Substitutions in a nanobody against a lamprey galectin

The target is a galectin from Petromyzontidae: MGSLEVPYELPVADGVNFGWCLTVRGAILDNPTGFTLNLRTADGNIALHLNPRFQDGDAGRVVVLNSLLGDSWGSEERPGEFPFAAGEPFEVRLRCCEDVFRVEVNDVIPLCDFRHRAEASSITSVHISGDVSLSAVETS

The starting nanobody, numbered sequentially along its chain, is: QVQLQESGGGLVQPGGSLRLSCAASGDISRFEESGWYRQSPGKQRELVATIFSSGDTVHVYSVKGRFTISRENAKNAWYLQMNSLKPEDTGVYYCHALILREGSSWGQGTQVTVSS

Predicted complex (target, then binder):
């Protein structure tokens, strides 16, 4: 199987519920600025926005998580670890738990827990864009 | 707050073409996503197409090959060229902008009606 087209959209039938898991595998491109993984609701809102940024002003490399609800960004969460590297493969896993999405990178270390800000069942698609190539986008 | 205004909607026969324009009140080079959504009566708004700051585009499956999104940063505008229109394309079309760290903005909508 060759690379998936980026930007990538995966429809989510019947919403996201407890036990749902998204696995995204790919590689960071050379000379990246960043990439975005969004769990979107209908009408363009975002229940979970995951945005690794390879240059964020004086902060340098940072992973930012947020939501876009009511057309406004919520409070940013910045977990501190940056487990991505230019030109290197990665795996991101989002697991829907009762109170949080658990975000894991490269199998081993939880990056963070992101508390639910919208009903997970209202999520209708996964959208991935930015400076990555993708080899797999899978739900279970 | 950025203001968006659509134009170019109207009545067209099946197989026809329309070009929608979205004019923004501010500098669109900062917009992460510039896009078009549509809403049929009784349905939720749905994505039609988005162009990203990188120049990359996404078109939903039902419009691939028929619709083309484009963007002109110098004019603070983006466009949706709609060809081979079908009755199921009927709806109100909204332009949409996503601005990292500022949120999103919507236009007021333009009616597109495809009927014989």
């Amino acid at each position: 199987m060759g690379s998936l087209e980026v930007p990538y959209e995966l429809p989510v039938a019947d919403g996201v519920n407890f036990g749902w898991c998204l696995t995204v595998r790919g590689a960071i491109l050379d000379n990246p600025t960043g990439f975005t993984l969004n769990l979107r609701t209908a009408d363009g809102n975002i229940a979970l926005h995951l945005n690794p940024r390879f240059q964020d002003g004086d902060a340098g490399r940072v992973v930012v998580l947020n939501s876009l609800l009511g057309d406004s960004w919520g409070s940013e969460e910045r977990p501190g670890e940056f487990p991505f590297a230019a030109g290197e493969p990665f795996e991101v896993r989002l697991r829907c738990c009762e109170d949080v999405f658990r975000v894991e990178v490269n199998d081993v270390i939880p990056l963070c827990d992101f508390r639910h800000r919208a009903e997970a069942s209202s999520i209708t698609s996964v959208h991935i864009s930015g400076d990555v190539s993708l080899s797999a986008v899978e739900t279970s | 707050q950025v203001q968006l205004q659509e134009s170019g909607g109207g009545l067209v026969q099946p197989g026809g073409s329309l070009r929608l324009s979205c004019a923004a009140s501010g500098d669109i080079s900062r917009f992460e996503e510039s896009g078009w959504y549509r809403q049929s009566p009784g349905k939720q708004r749905e994505l039609v197409a988005t162009i990203f700051s990188s120049g990359d585009t996404v078109h939903v499956y039902s419009v691939k090959g028929r619709f083309t999104i484009s963007r002109e940063n110098a004019k603070n505008a983006w466009y949706l060229q709609m060809n081979s229109l079908k009755p199921e394309d009927t709806g109100v079309y909204y332009c949409h902008a996503l601005i990292l760290r500022e949120g999103s903005s919507w236009g007021q909508g333009t009616q597109v009606t495809v009927s014989s």

Every structure and effect reported here is a computer prediction, not a measurement.

The first mutant carries S104P in CDR3 of the binder, and its predicted effect is negative. Proline removes a backbone NH and stiffens the chain, but neither the mutant nor the starting design docks reliably, so no contact explains the result.

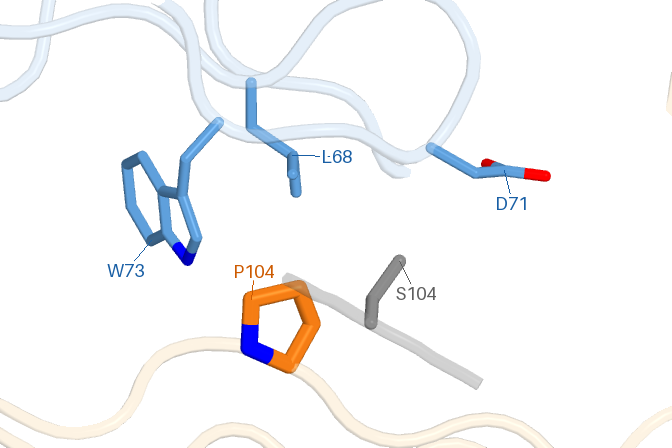
S104P is shown near target L68, D71 and W73, with the old side chain gray, the new one orange and target residues blue. In every panel, a dashed line is a polar contact in that particular model; the description keeps to bonds found in a majority of the models.

With L98F, also in CDR3, predicted affinity decreases. An aromatic ring replaces the smaller, branched leucine. The binding mode remains uncertain, leaving the cause open.

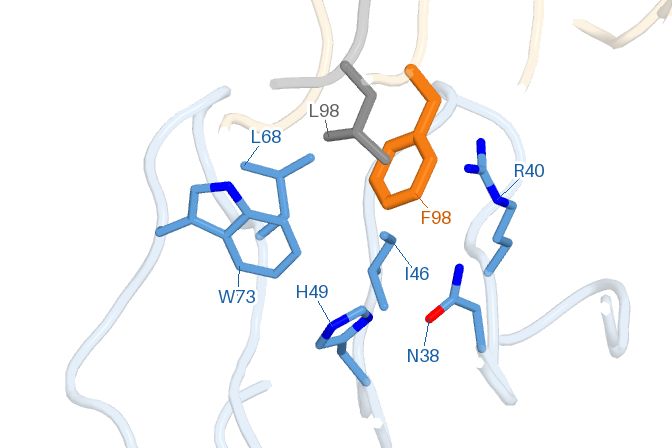
L98F is shown with target residues including R40, I46, L68 and W73.

D56M in the binder's CDR2 has a negative predicted effect. It trades a carboxylate for a flexible nonpolar side chain, again without a dependable model of the complex.

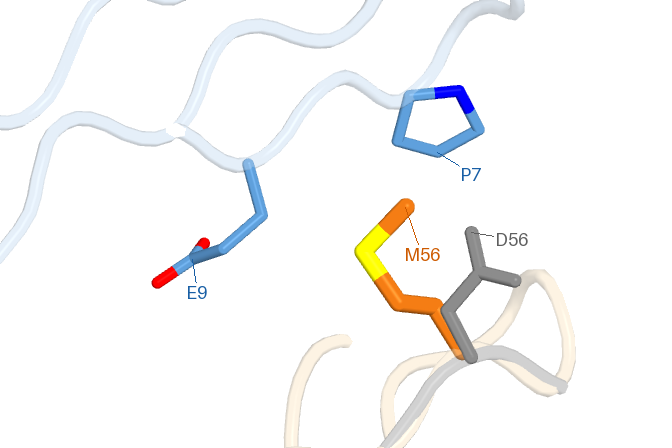
D56M is shown with target P7 and E9, the old binder overlaid on the new pose.

L98G decreases predicted affinity. Glycine removes the side chain and loosens the backbone, though the placement is too uncertain to identify a lost contact. The starting sequence remains the working design.

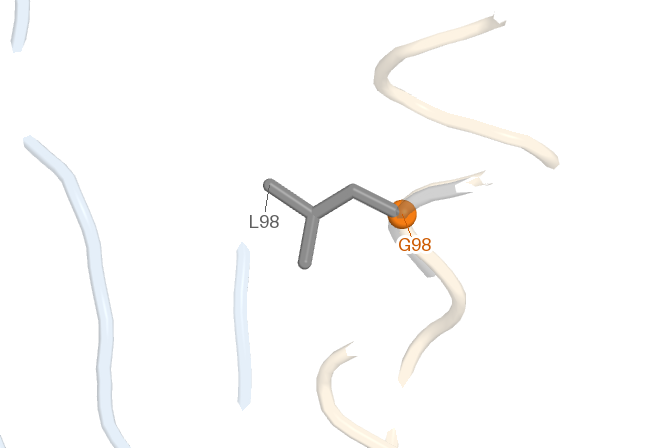
L98G is shown with the old binder overlaid on the new pose and no target residue close enough to draw.

For F52Y in CDR2, the predicted effect is positive. The complex now takes a defined arrangement, with Y52 resting against target P7 and S129. Tyrosine keeps a ring that can lie against proline, and its hydroxyl may suit the partly polar surroundings better than phenylalanine does, although no hydrogen bond is evident. This mutant becomes the working design.

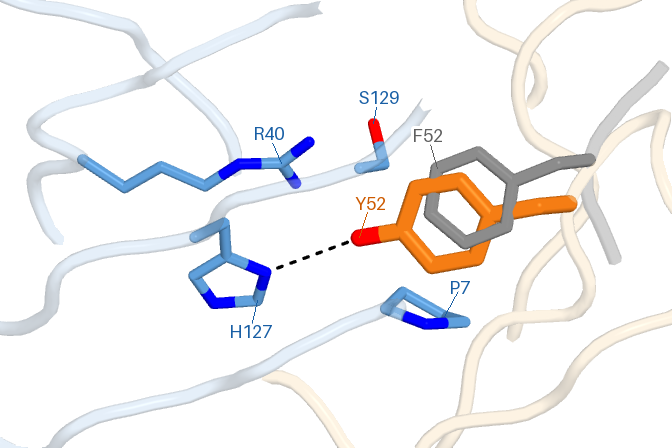
F52Y is shown with target P7, R40, H127 and S129.

Adding G103K in CDR3 increases predicted affinity by a large margin. G103 only grazes target L68, D71 and W73, and K103 makes similarly light contact with D71 and S72. The clearer change is in the binder's framework, where Q44 gains a hydrogen bond to target D43 and R45 bonds to the same residue through the backbone. Lysine may restrict the loop or complement the charge of D71, but it forms no salt bridge, so the benefit is probably indirect. G103K is carried forward.

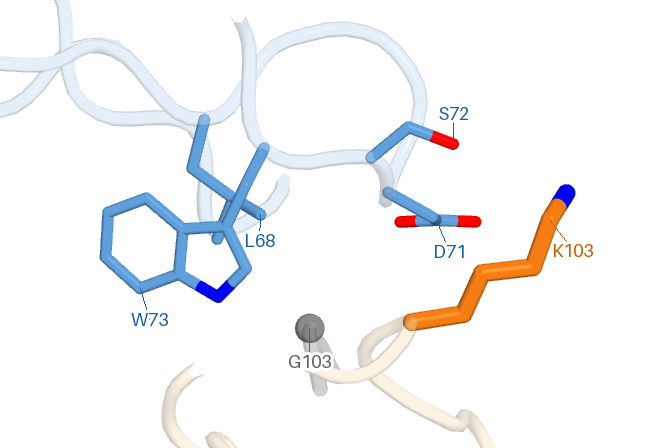
G103K is shown with target L68, D71, S72 and W73.

The double mutant V58L+S104A has a positive predicted effect. In CDR2, L58 lies against target P7 and E9, as valine did. In CDR3, A104 retains the backbone hydrogen bond to target D71 and replaces the serine's other hydrogen bond with nonpolar contact. Elsewhere, binder K64 gains a salt bridge to target E5, L98 meets target W73, and K103 settles against D71. The interface appears to fit more closely, but the contributions of the two substitutions cannot be separated. Both enter the working design.

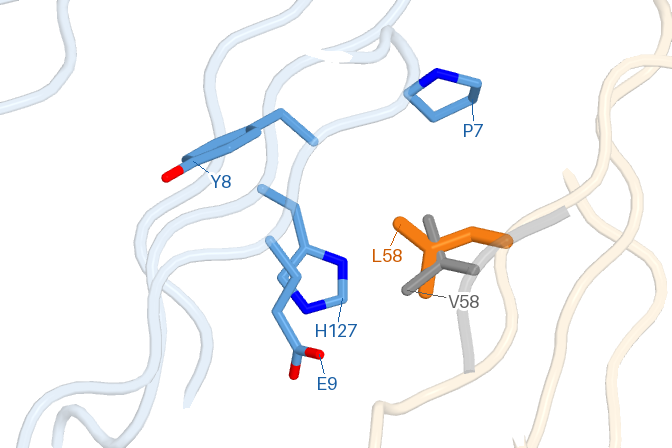
V58L is shown with target P7, Y8, E9 and H127.

R101Y+E102Q, in CDR3, leaves predicted affinity essentially unchanged. R101 forms a salt bridge with target D56 but sits close to the like charges of target R53 and R78, whereas Y101 hydrogen bonds to target R53 and E76. The backbone hydrogen bond between E102 and target W73 is lost, and Q102 only brushes D71 and W73. Binder W106 also loses contact with target G44. Gains and losses may cancel, and neither substitution is kept.

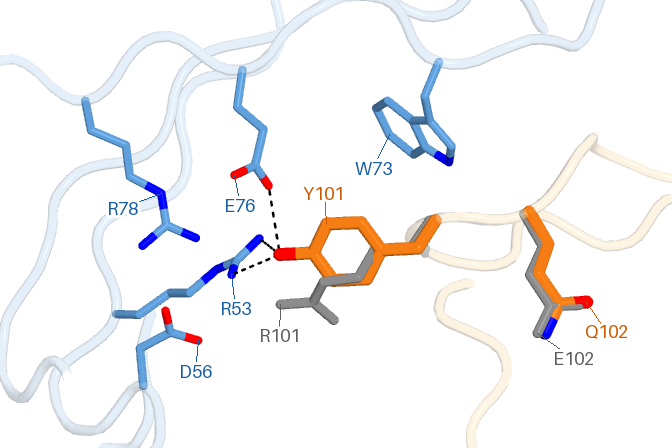
R101Y+E102Q is shown with target R53, D56, W73, E76 and R78.

On its own, R101Y has a neutral predicted effect. Tyrosine makes the same hydrogen bonds to target R53 and E76, and the contact between binder W106 and target G44 again disappears. Relief of charge repulsion and the new bonds plausibly offset the lost salt bridge. The similar results of these two mutants suggest that E102Q matters little in this background. The working design retains R101.

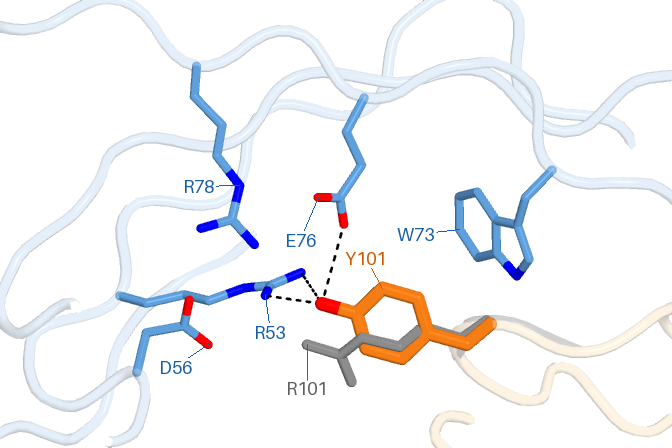
R101Y is shown with target R53, D56, W73, E76 and R78.

Predicted affinity decreases sharply with Y52L+K103Y. L52 still touches target P7 but no longer reaches S129. Y103 has only glancing contact with target D71 and W73, where lysine lay against D71. Binder R45 also loses its backbone hydrogen bonds and packing with target D43. Either the missing ring at 52 or the missing lysine at 103 could unsettle the framework contact, and this mutant cannot distinguish them. It is discarded.

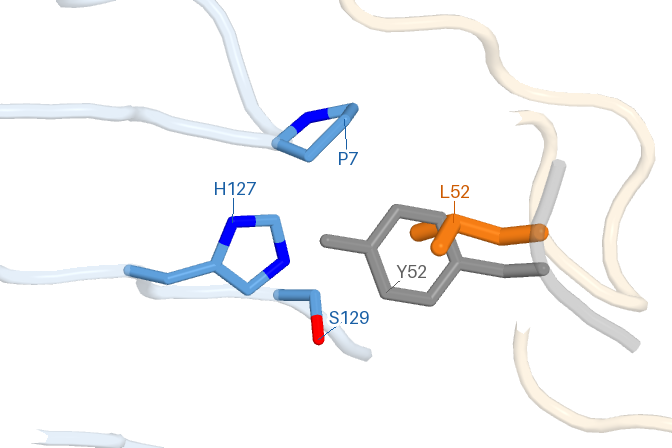
Y52L is shown with target P7, H127 and S129.

L98S has a strongly negative predicted effect. Leucine fits against target L68 and W73, whereas the short, polar serine only skims L68. The backbone hydrogen bond from binder E102 to target W73 is lost as well. L98 therefore seems both to cover a hydrophobic patch and to hold the neighboring part of CDR3 in place, and it stays in the working design.

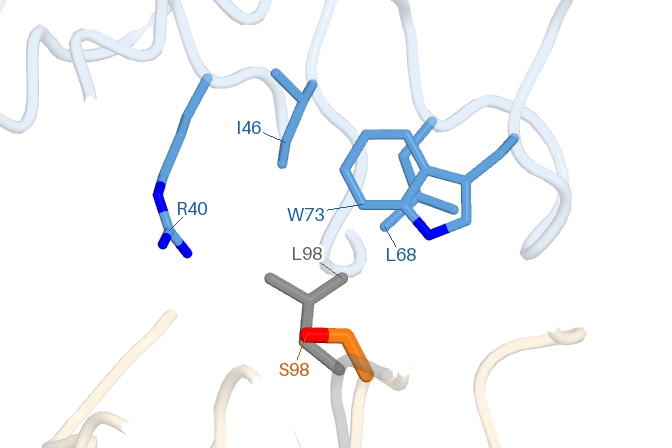
L98S is shown with target R40, I46, L68 and W73.

With L98I, predicted affinity stays about level. Isoleucine preserves the contacts with target L68 and W73. Binder A104 gains contact with L68, while L58 loses target E9 and K103 loses its packing against D71. An aliphatic side chain of the same size apparently serves the patch equally well, but it offers no advantage and is not adopted.

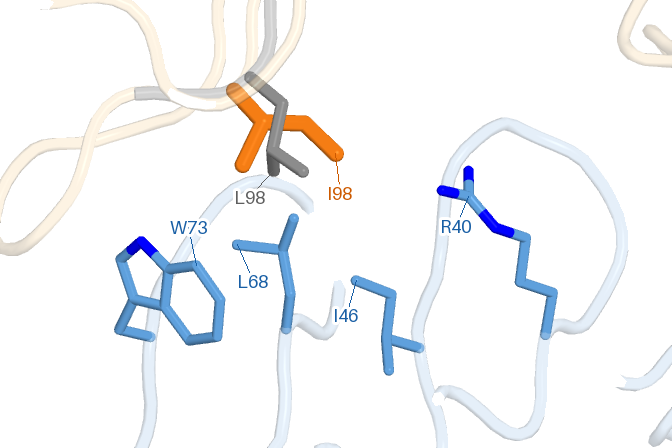
L98I is shown with target R40, I46, L68 and W73.

Y52S produces a large decrease in predicted affinity. The tyrosine contacts with target P7 and S129 vanish, and serine finds no consistent partner. Binder L58 picks up target Y8, but Q44 leaves target A42 and R45 loses its backbone bonds to D43. A change at 52 alone can thus disturb the framework contact. Serine supplies a hydroxyl without a ring and the earlier phenylalanine a ring without a hydroxyl, so the site appears to favor both together. Y52 is retained.

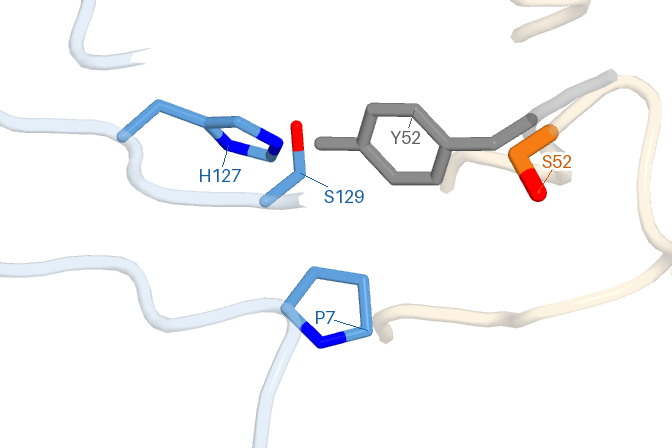
Y52S is shown with target P7, H127 and S129.

The predicted effect of L100R in CDR3 is roughly neutral. L100 rests on target W73, while R100 lies along target R53, bringing two positive charges close together. Binder L58 also loses contact with target E9. The new packing may compensate, though the contacts do not fully explain the tolerance. The working design is unchanged.

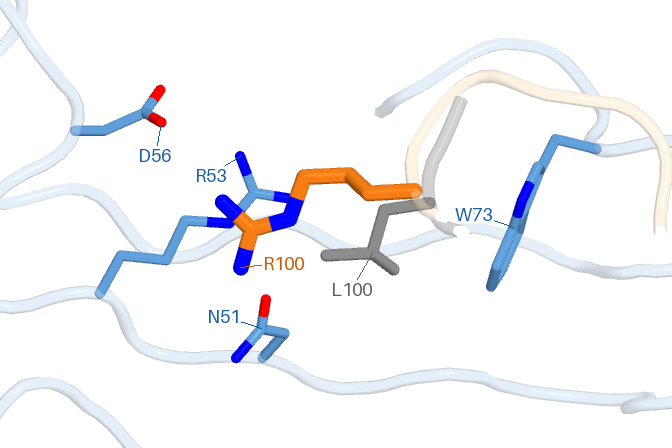
L100R is shown with target N51, R53, D56 and W73.

L98P decreases predicted affinity steeply. Where leucine contacted target L68 and W73, the mutant yields no reliable docking arrangement at all. Proline is shorter and lacks a backbone NH, so it probably distorts the base of CDR3 as well as uncovering the patch. It is not kept.

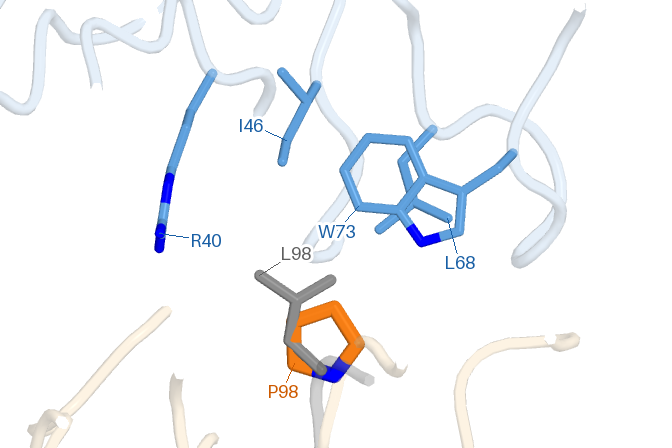
L98P is shown with target R40, I46, L68 and W73.

The best design overall is F52Y+V58L+G103K+S104A. Its predicted affinity is far higher than that of the starting nanobody, and its interface is modelled with confidence.

Its sequence is: QVQLQESGGGLVQPGGSLRLSCAASGDISRFEESGWYRQSPGKQRELVATIYSSGDTLHVYSVKGRFTISRENAKNAWYLQMNSLKPEDTGVYYCHALILREKASWGQGTQVTVSS

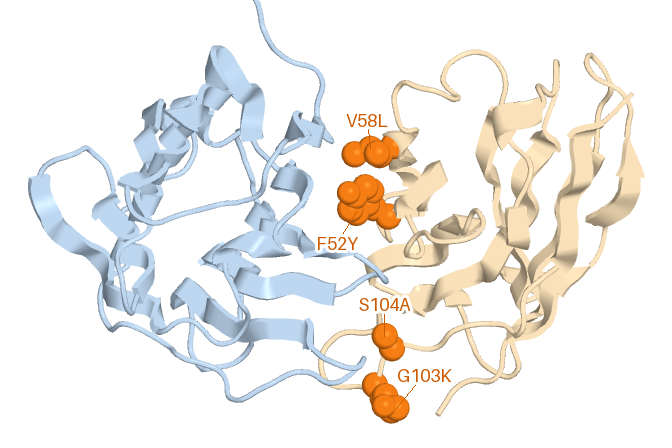
The final complex is shown with the target pale blue, the binder pale orange and side chains that differ from the start as orange spheres.

On this target, the predictions favor a binder that engages three areas. At target P7 and S129, they favor tyrosine at binder position 52, with L58 alongside and K64 paired with target E5. At target L68 and W73, they favor a medium-sized aliphatic residue, leucine or isoleucine, at 98, while the CDR3 backbone hydrogen bonds to W73 and D71. Lysine is preferred to glycine at 103, and a small alanine fits at 104, although its benefit is seen only together with L58. Around target R40, D43 and G44, the modelled interface draws on binder E33, Y37, R45 and W106, none of which is varied here. The hold of R45 on D43 strengthens with the largest gain and weakens in both mutants that replace Y52.

Binder positions 100 and 101 are more permissive, accepting arginine and tyrosine respectively with little predicted change. The predictions disfavor serine or proline at 98, serine at 52, and the combination of L52 with Y103. Phenylalanine or glycine at 98, methionine at 56 and proline at 104 are also disfavored, but only in the starting background, where the binding mode is uncertain.